# Mutating a minibinder against a MADF domain-containing protein

The target is a MADF domain-containing protein: MSRWGDEKTLKFVNLYRNHECLWNPRIPQYKNNVDRNNAYQDLLTNMEDPSLTVKIIKTKIKNLRSVYHTELKKVENSKRSGSGAATVYKPSAAWFHEMNSFLGDTSEYRETTSTEMVSFSF

The starting minibinder is: DNEEEIKILIIRIETVIENLKRTKIRLIEISAQLEAAKASGDEEAVVQFQNRINYLKRLAVSLIKRLIRAIKKLIKKLKQ

Structure prediction before any mutation:
Amino acid sequence: MSRWGDEKTLKFVNLYRNHECLWNPRIPQYKNNVDRNNAYQDLLTNMEDPSLTVKIIKTKIKNLRSVYHTELKKVENSKRSGSGAATVYKPSAAWFHEMNSFLGDTSEYRETTSTEMVSFSF
Amino acid sequence: DNEEEIKILIIRIETVIENLKRTKIRLIEISAQLEAAKASGDEEAVVQFQNRINYLKRLAVSLIKRLIRAIKKLIKKLKQ
């Protein structure tokens, strides 16, 4: 089950994104077990994969978030190296960029990233 | 680049539309199950199905907002 291809992983991330209670700790629904259970059931239904269970979905979310944060750390570390713009690490996976589009918005570094973009706009 | 951003937006829009279609179908199915539970006097099932309906309604609203936002971004990209 850890051998999802890029397309299946991207589909999962796009569905996961729609369930804010599973990823945004700033909303009260994050700690609401009824909402979270309904979110897992929706993910299960829309993946259309009979081998999936809620347990497998929970594990996949945990693993994807772990890989996402590792990749994000590589990007941040490569920016601080001072070795030049050509050495900035760029994650290649489409699912990473999709995941960053909503997890980046919920973190304090997202505010910093927006400030950096304005500062580097020329 | 601009072409890759457009492709990503199209995939996002398609995924949201499909999820909205499935959410509508699921709402119809669970509404029928709720009425059957009411008719049989199964109070636990009534609460469970009502909770699912309430969640799916909130999900549908969120999906519509995301769809509108994604379409606006796509239109802006296509005009540039």

Every structure and binding effect described here is a computational prediction rather than a measurement.

Step 1. Q: The binder takes N to D at position 51, R to D at 52, L to G at 56 and R to D at 66. N51 rests on target V34, R52 and L56 graze the target, and R66 hydrogen-bonds to target R17's backbone. Does this make a weaker binder? A: Yes, it is predicted to be far weaker. No reliable pose emerges, so the contacts cannot tell us which mutation is responsible.

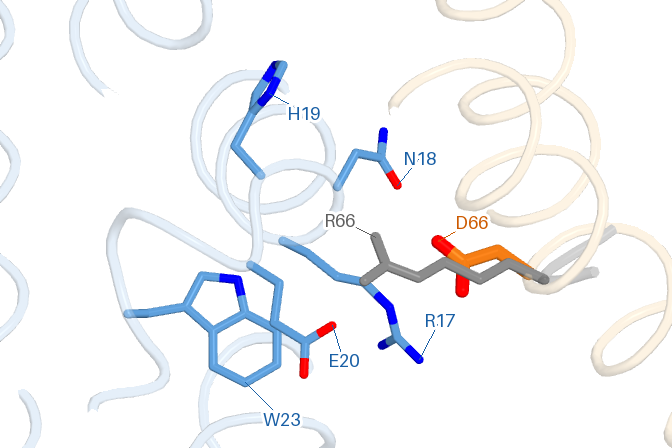
R to D at position 66, overlaid on the parent's pose near target R17 and N18, with the old side chain gray, the new orange and target residues blue. Here and below, any dashes link polar atoms that lie close in one sampled model; the text follows the consensus of the predictions, so the two can differ.

Step 2. Q: Binder L63, in helix 2, leans on target N18. Is the interaction likely to be reinforced by L to P at position 63? A: No, the prediction is that it is undermined. Proline keeps no steady target contact and, lacking a backbone NH, may also disturb the helix.

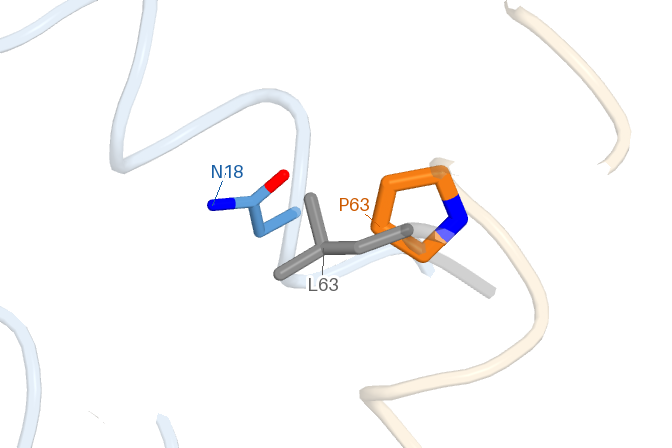
L to P at position 63 beside target N18, with the parent overlaid on the new pose.

Step 3. Q: One turn away, binder L59 lies against target N18 and H19. Would L to N at position 59 make a stronger or a weaker candidate? A: Weaker, the prediction suggests. The pose is uncertain, so it is only a guess that leucine's packing is lost with nothing to compensate.

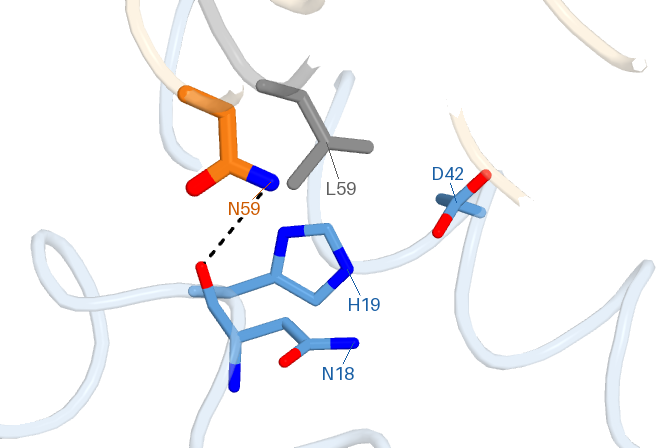
L to N at position 59, with target N18, H19 and D42.

Step 4. Q: Binder N19 brushes target L15 and N18, Y55 hydrogen-bonds to target H19, R58 pairs with target D35, and R66 bonds to target R17's backbone. What would you expect from N to W at position 19, Y to F at 55, R to Y at 58 and R to H at 66? A: Expect weaker binding. In a shifted pose, W19 meets target N14 and L15, and H66 bonds to target R17. But F55 lacks tyrosine's hydrogen bond and Y58 cannot form the salt bridge, losses that may outweigh those gains.

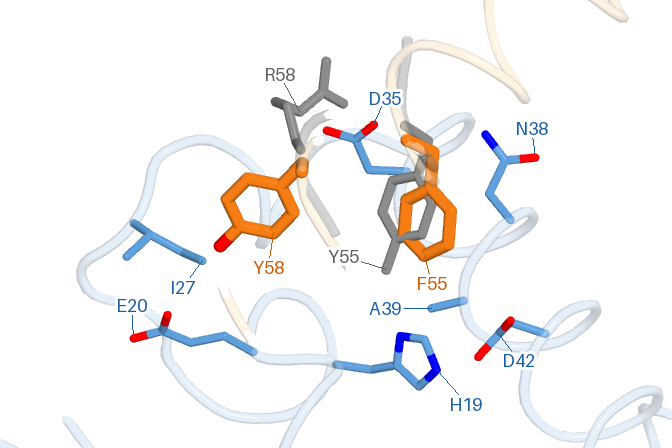
Y to F at position 55 and R to Y at 58, with target H19, E20, I27 and D35.

Step 5. Q: Binder R22 pairs with target E48 and bonds to target N46's backbone, while Y55 nestles among target H19, D35, N38 and A39. Do R to K at position 22 and Y to H at 55 give the target a stronger partner than the parent? A: No, a far weaker one, as modelled. No dependable pose explains it, though the shorter side chains might miss their old partners.

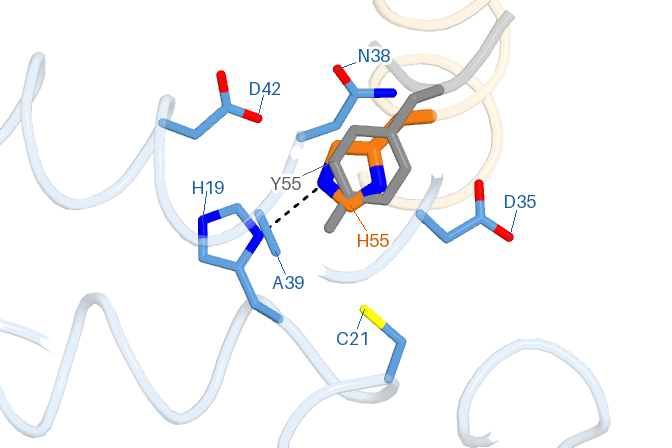
Y to H at position 55, with target H19, D35, N38 and A39.

Step 6. Q: Binder E4, early in helix 1, has no steady target contact. Does E to F at position 4 weaken binding? A: No, predicted binding is in fact stronger, and this becomes the parent. F4 has no steady contact here either, but the pose shifts: binder I8, I11 and T15 gain packing against target A94, L10 and L15, respectively, while binder R66 loses its backbone bond. The benefit seems indirect, perhaps through better hydrophobic seating of helix 1.

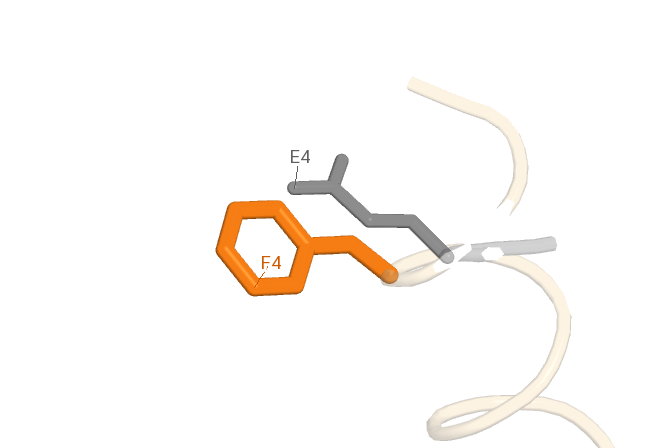
E to F at position 4, with no target residue near enough to draw.

Step 7. Q: Binder R58 pairs with target D35, and L59 covers target N18 and H19. Are R to Y at position 58 and L to V at 59 likely to reinforce the interaction? A: No, they are predicted to undermine it. Y58 trades the salt bridge for contact with target Q29, and the smaller V59 hardly reaches its neighbors. The pose also moves, undoing contacts of binder I8, I11 and R12, which probably adds to the cost.

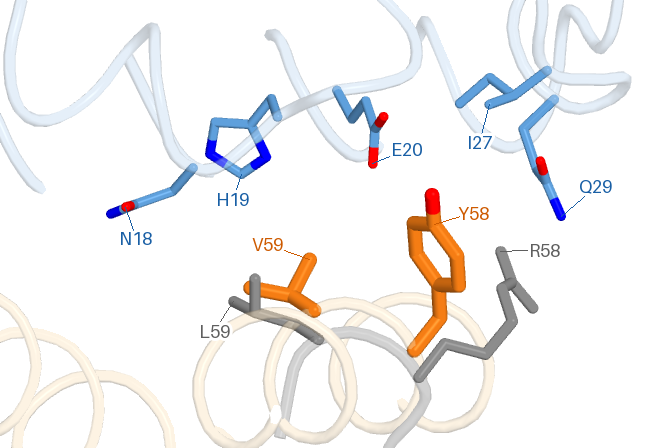
R to Y at position 58 and L to V at 59 near target N18, H19 and Q29, with the parent overlaid on the new pose.

Step 8. Q: Binder E5 skims target H97, N51 touches target V34, and L59 and L63 share target N18. Would E to M at position 5, N to L at 51, L to M at 59 and L to E at 63 make a stronger or a weaker candidate? A: Much weaker, by the computed result. M5 has no steady contact, though the other three keep their partners and E63 adds a hydrogen bond. The trouble may lie in helix 1, where binder T15 and N19 lose their packing against target L15.

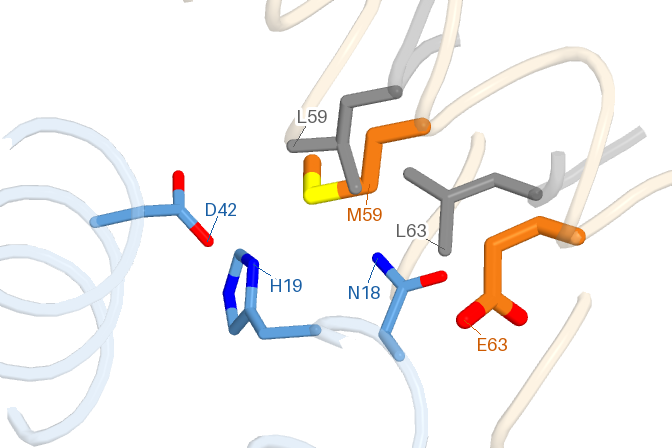
L to M at position 59 and L to E at 63, with target N18, H19 and D42.

Step 9. Q: Binder T15 sits against target N14 and L15, and R22 forms a salt bridge with target E48. What would you expect from T to I at position 15 and R to N at 22? A: Expect stronger binding, probably, and both mutations join the parent. I15 extends its packing to target K11, while N22 gives up the bridge and hydrogen-bonds to target N46. Isoleucine's larger nonpolar surface plausibly suits this patch, but either mutation could be responsible.

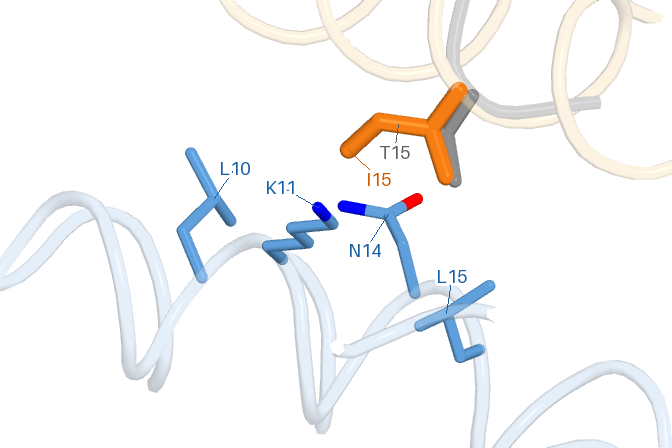
T to I at position 15, with target L10, K11, N14 and L15.

Step 10. Q: Neither D1, at the binder's tip, nor L56, in helix 2, holds a steady target contact. Do D to S at position 1 and L to R at 56 make a stronger partner? A: No, a roughly equivalent one is predicted, so the parent stays. R56 hydrogen-bonds to target N38, but binder F4 loses a contact it has by now made with target H97. The two effects may cancel.

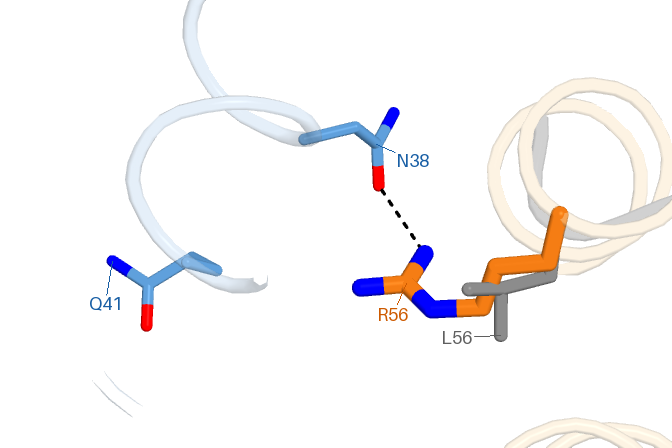
L to R at position 56, with target N38 and Q41.

Step 11. Q: Binder I11 presses on target L10, and N22 bonds to target N46. Do I to E at position 11 and N to K at 22 make a weaker binder? A: Yes, weaker in the prediction. Both contacts fade, the pose shifts, and binder F4 and I15 lose packing. A charged glutamate is probably a poor neighbor for leucine, though the lost hydrogen bond could matter too.

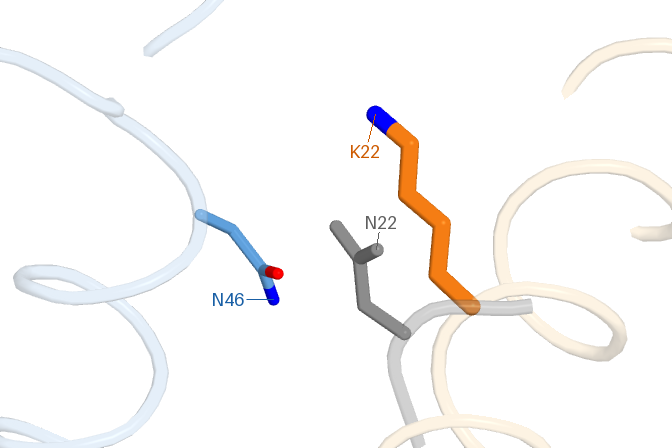
N to K at position 22, with target N46.

Step 12. Q: Binder Y55 and L59 both touch target H19, the tyrosine also through a hydrogen bond. Are Y to H at position 55 and L to I at 59 likely to reinforce the interaction? A: No, the modelled interaction is badly undermined. H55 bonds to target D42 but leaves target H19 and D35, while I59 lets go of target N18. The smaller ring and altered branching seem to fit this surface less well.

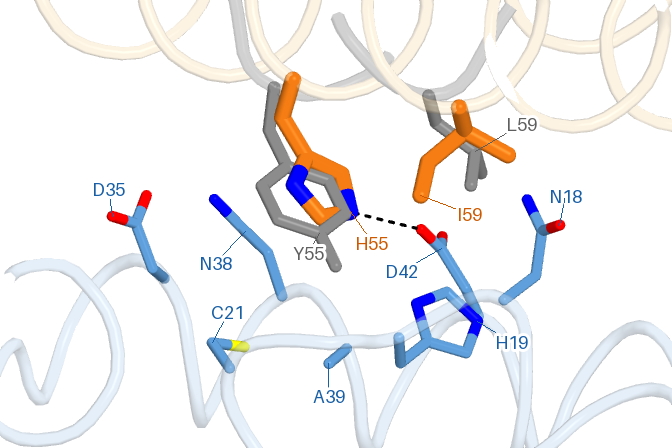
Y to H at position 55 and L to I at 59, with target N18, H19, D35 and D42.

Step 13. Q: Binder T23, in helix 1, only grazes target D42. Would T to A at position 23 make a stronger or a weaker candidate? A: Neither; it is predicted to be about equivalent and is not kept. Alanine has no steady contact, suggesting that threonine contributes little here.

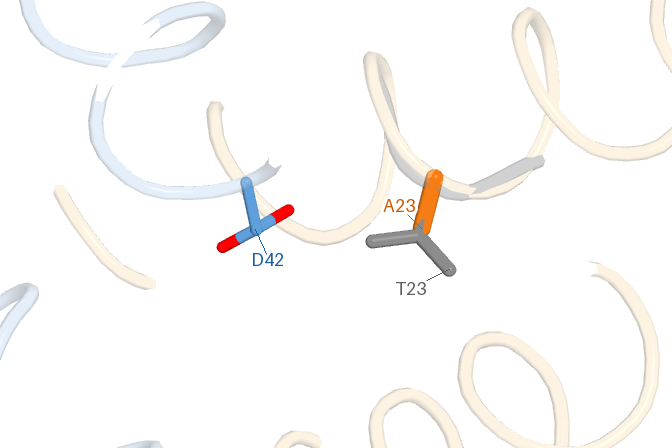
T to A at position 23, with target D42.

Step 14. Q: Binder E18 sits near another negative charge, target E48. What would you expect from E to K at position 18? A: Expect roughly unchanged binding, and the parent stays. K18 does form a salt bridge with target E48, but such pairs can be worth little when water competes for both charges.

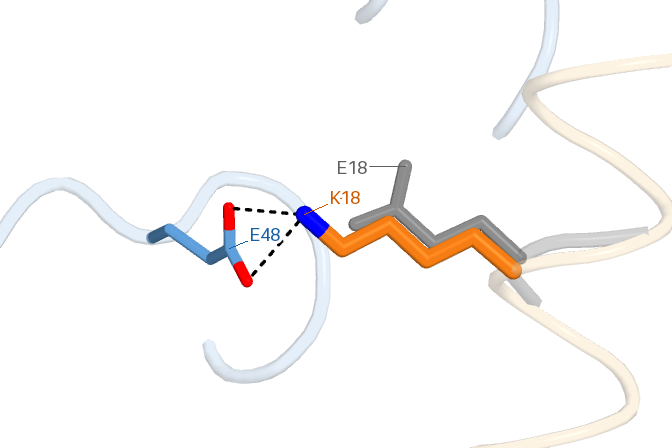
E to K at position 18, with target E48.

Step 15. Q: Binder I8 touches target A94, N19 bonds to target N18 and N46, Y55 to target H19, and R66 to target N18. Do I to N at position 8, N to Q at 19, Y to S at 55 and R to D at 66 make a stronger partner? A: No, a far weaker one is predicted. D66 gains a salt bridge with target R17, but N8 and S55 scarcely reach the target and Q19 loses the hydrogen bonds. A new charge pair apparently cannot repay those losses.

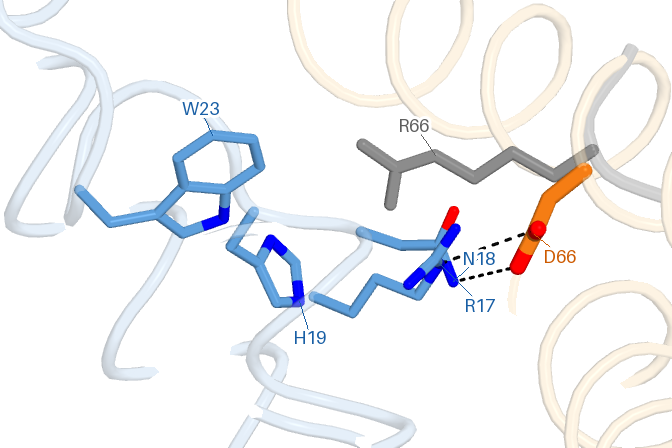
R to D at position 66, with target R17, N18, H19 and W23.

Step 16. Q: Binder I11 meets target L10, while N19 touches target L15 and bonds to target N18 and N46. Do I to W at position 11 and N to L at 19 weaken binding? A: Yes, computed binding is far weaker. W11 still meets target L10 and L19 still packs, but the hydrogen bonds vanish and binder I15 slips off target K11. Lost polar contacts, tryptophan's bulk or both may be responsible.

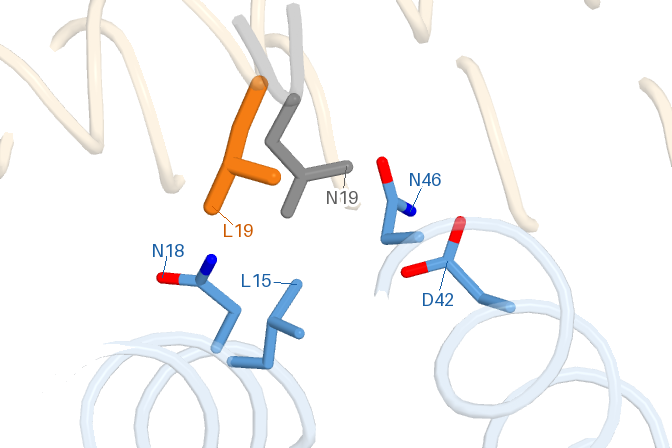
N to L at position 19, with target L15, N18, D42 and N46.

Step 17. Q: Binder R12 pairs with target E98, L59 covers target N18 and H19, and binder E5 and K73 lack steady contacts. Are E to Q at position 5, R to Q at 12, L to H at 59 and K to F at 73 likely to reinforce the interaction? A: No, they are expected to undermine it. H59 adds a bond to target D42, but Q12 reduces the salt bridge to a hydrogen bond and binder F4 leaves target H97. Those losses may tip the balance.

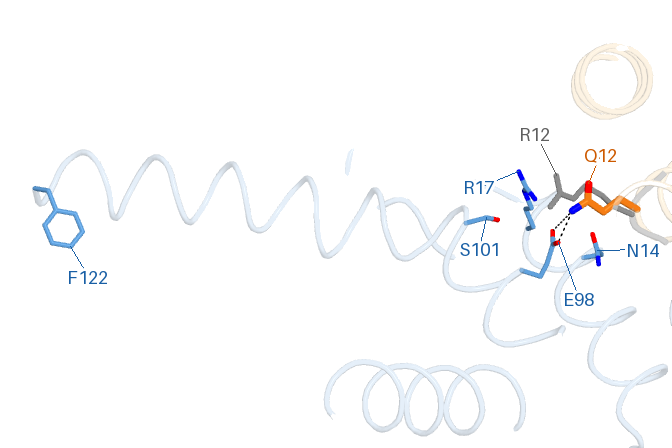
R to Q at position 12, with target N14, R17 and E98.

Step 18. Q: Binder R52 brushes target N38 and Q41, L56 lacks steady contact, L59 covers target N18 and H19, and R66 bonds to target N18 beside the target's positive R17. Would R to G at position 52, L to R at 56, L to N at 59 and R to N at 66 make a stronger or a weaker candidate? A: Stronger, the prediction suggests, and all four are kept. In a shifted pose, G52 hardly touches the target, but R56 bonds to target N38 and pairs with target D42. N59 bonds to target N18's backbone, and N66 to target N18 and Y109, while binder N19 loses target L15 and N18. The new polar network and reduced charge repulsion may explain the gain. Context seems essential, since N59 alone hurts in step 3 and R56 brings no net gain in step 10.

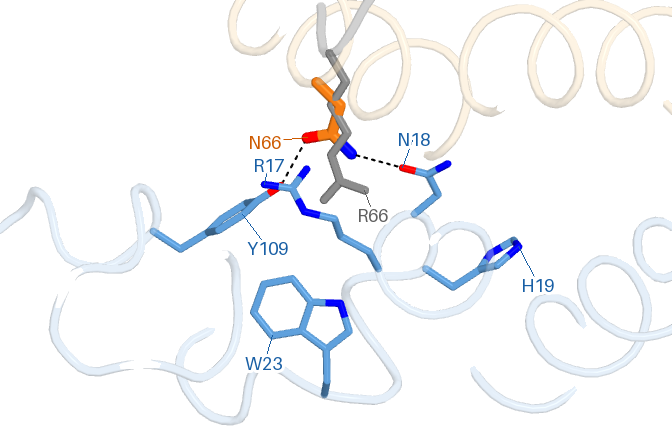
R to N at position 66, with target R17, N18 and Y109.

The best design combines steps 6, 9 and 18 and is predicted to bind far better than the start: DNEFEIKILIIRIEIVIENLKNTKIRLIEISAQLEAAKASGDEEAVVQFQNGINYRKRNAVSLIKNLIRAIKKLIKKLKQ

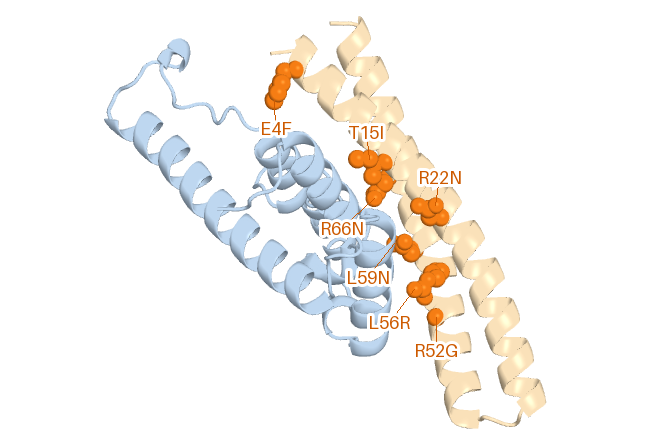
The final complex, with the target pale blue, the binder pale orange and side chains that differ from the start as orange spheres.

On binder helix 1, the predictions favor a hydrophobic stripe: F4 and I8 against target A94, I11 against target L10, and I15 against target K11, N14 and L15. Beside it, they favor R12 paired with target E98, and short amides at positions 19 and 22 bonding to target N46.

On helix 2, they favor tyrosine at 55, bonding to target H19 and packing among target D35, N38 and A39. Every variant replacing it fares worse, although none changes it alone. The favored design also has arginines at 56 and 58 facing target D42 and D35, leucine at 63 against target N18, and asparagines at 59 and 66 as part of a jointly introduced set.

The predictions argue against proline at 63 and against asparagine at 59 on its own. More tentatively, since the mutations come in groups, they disfavor charge or great bulk at 11, replacing N19, and giving up the salt bridges at 12 and 58. Adding a salt bridge, as at position 18, does not by itself ensure stronger predicted binding.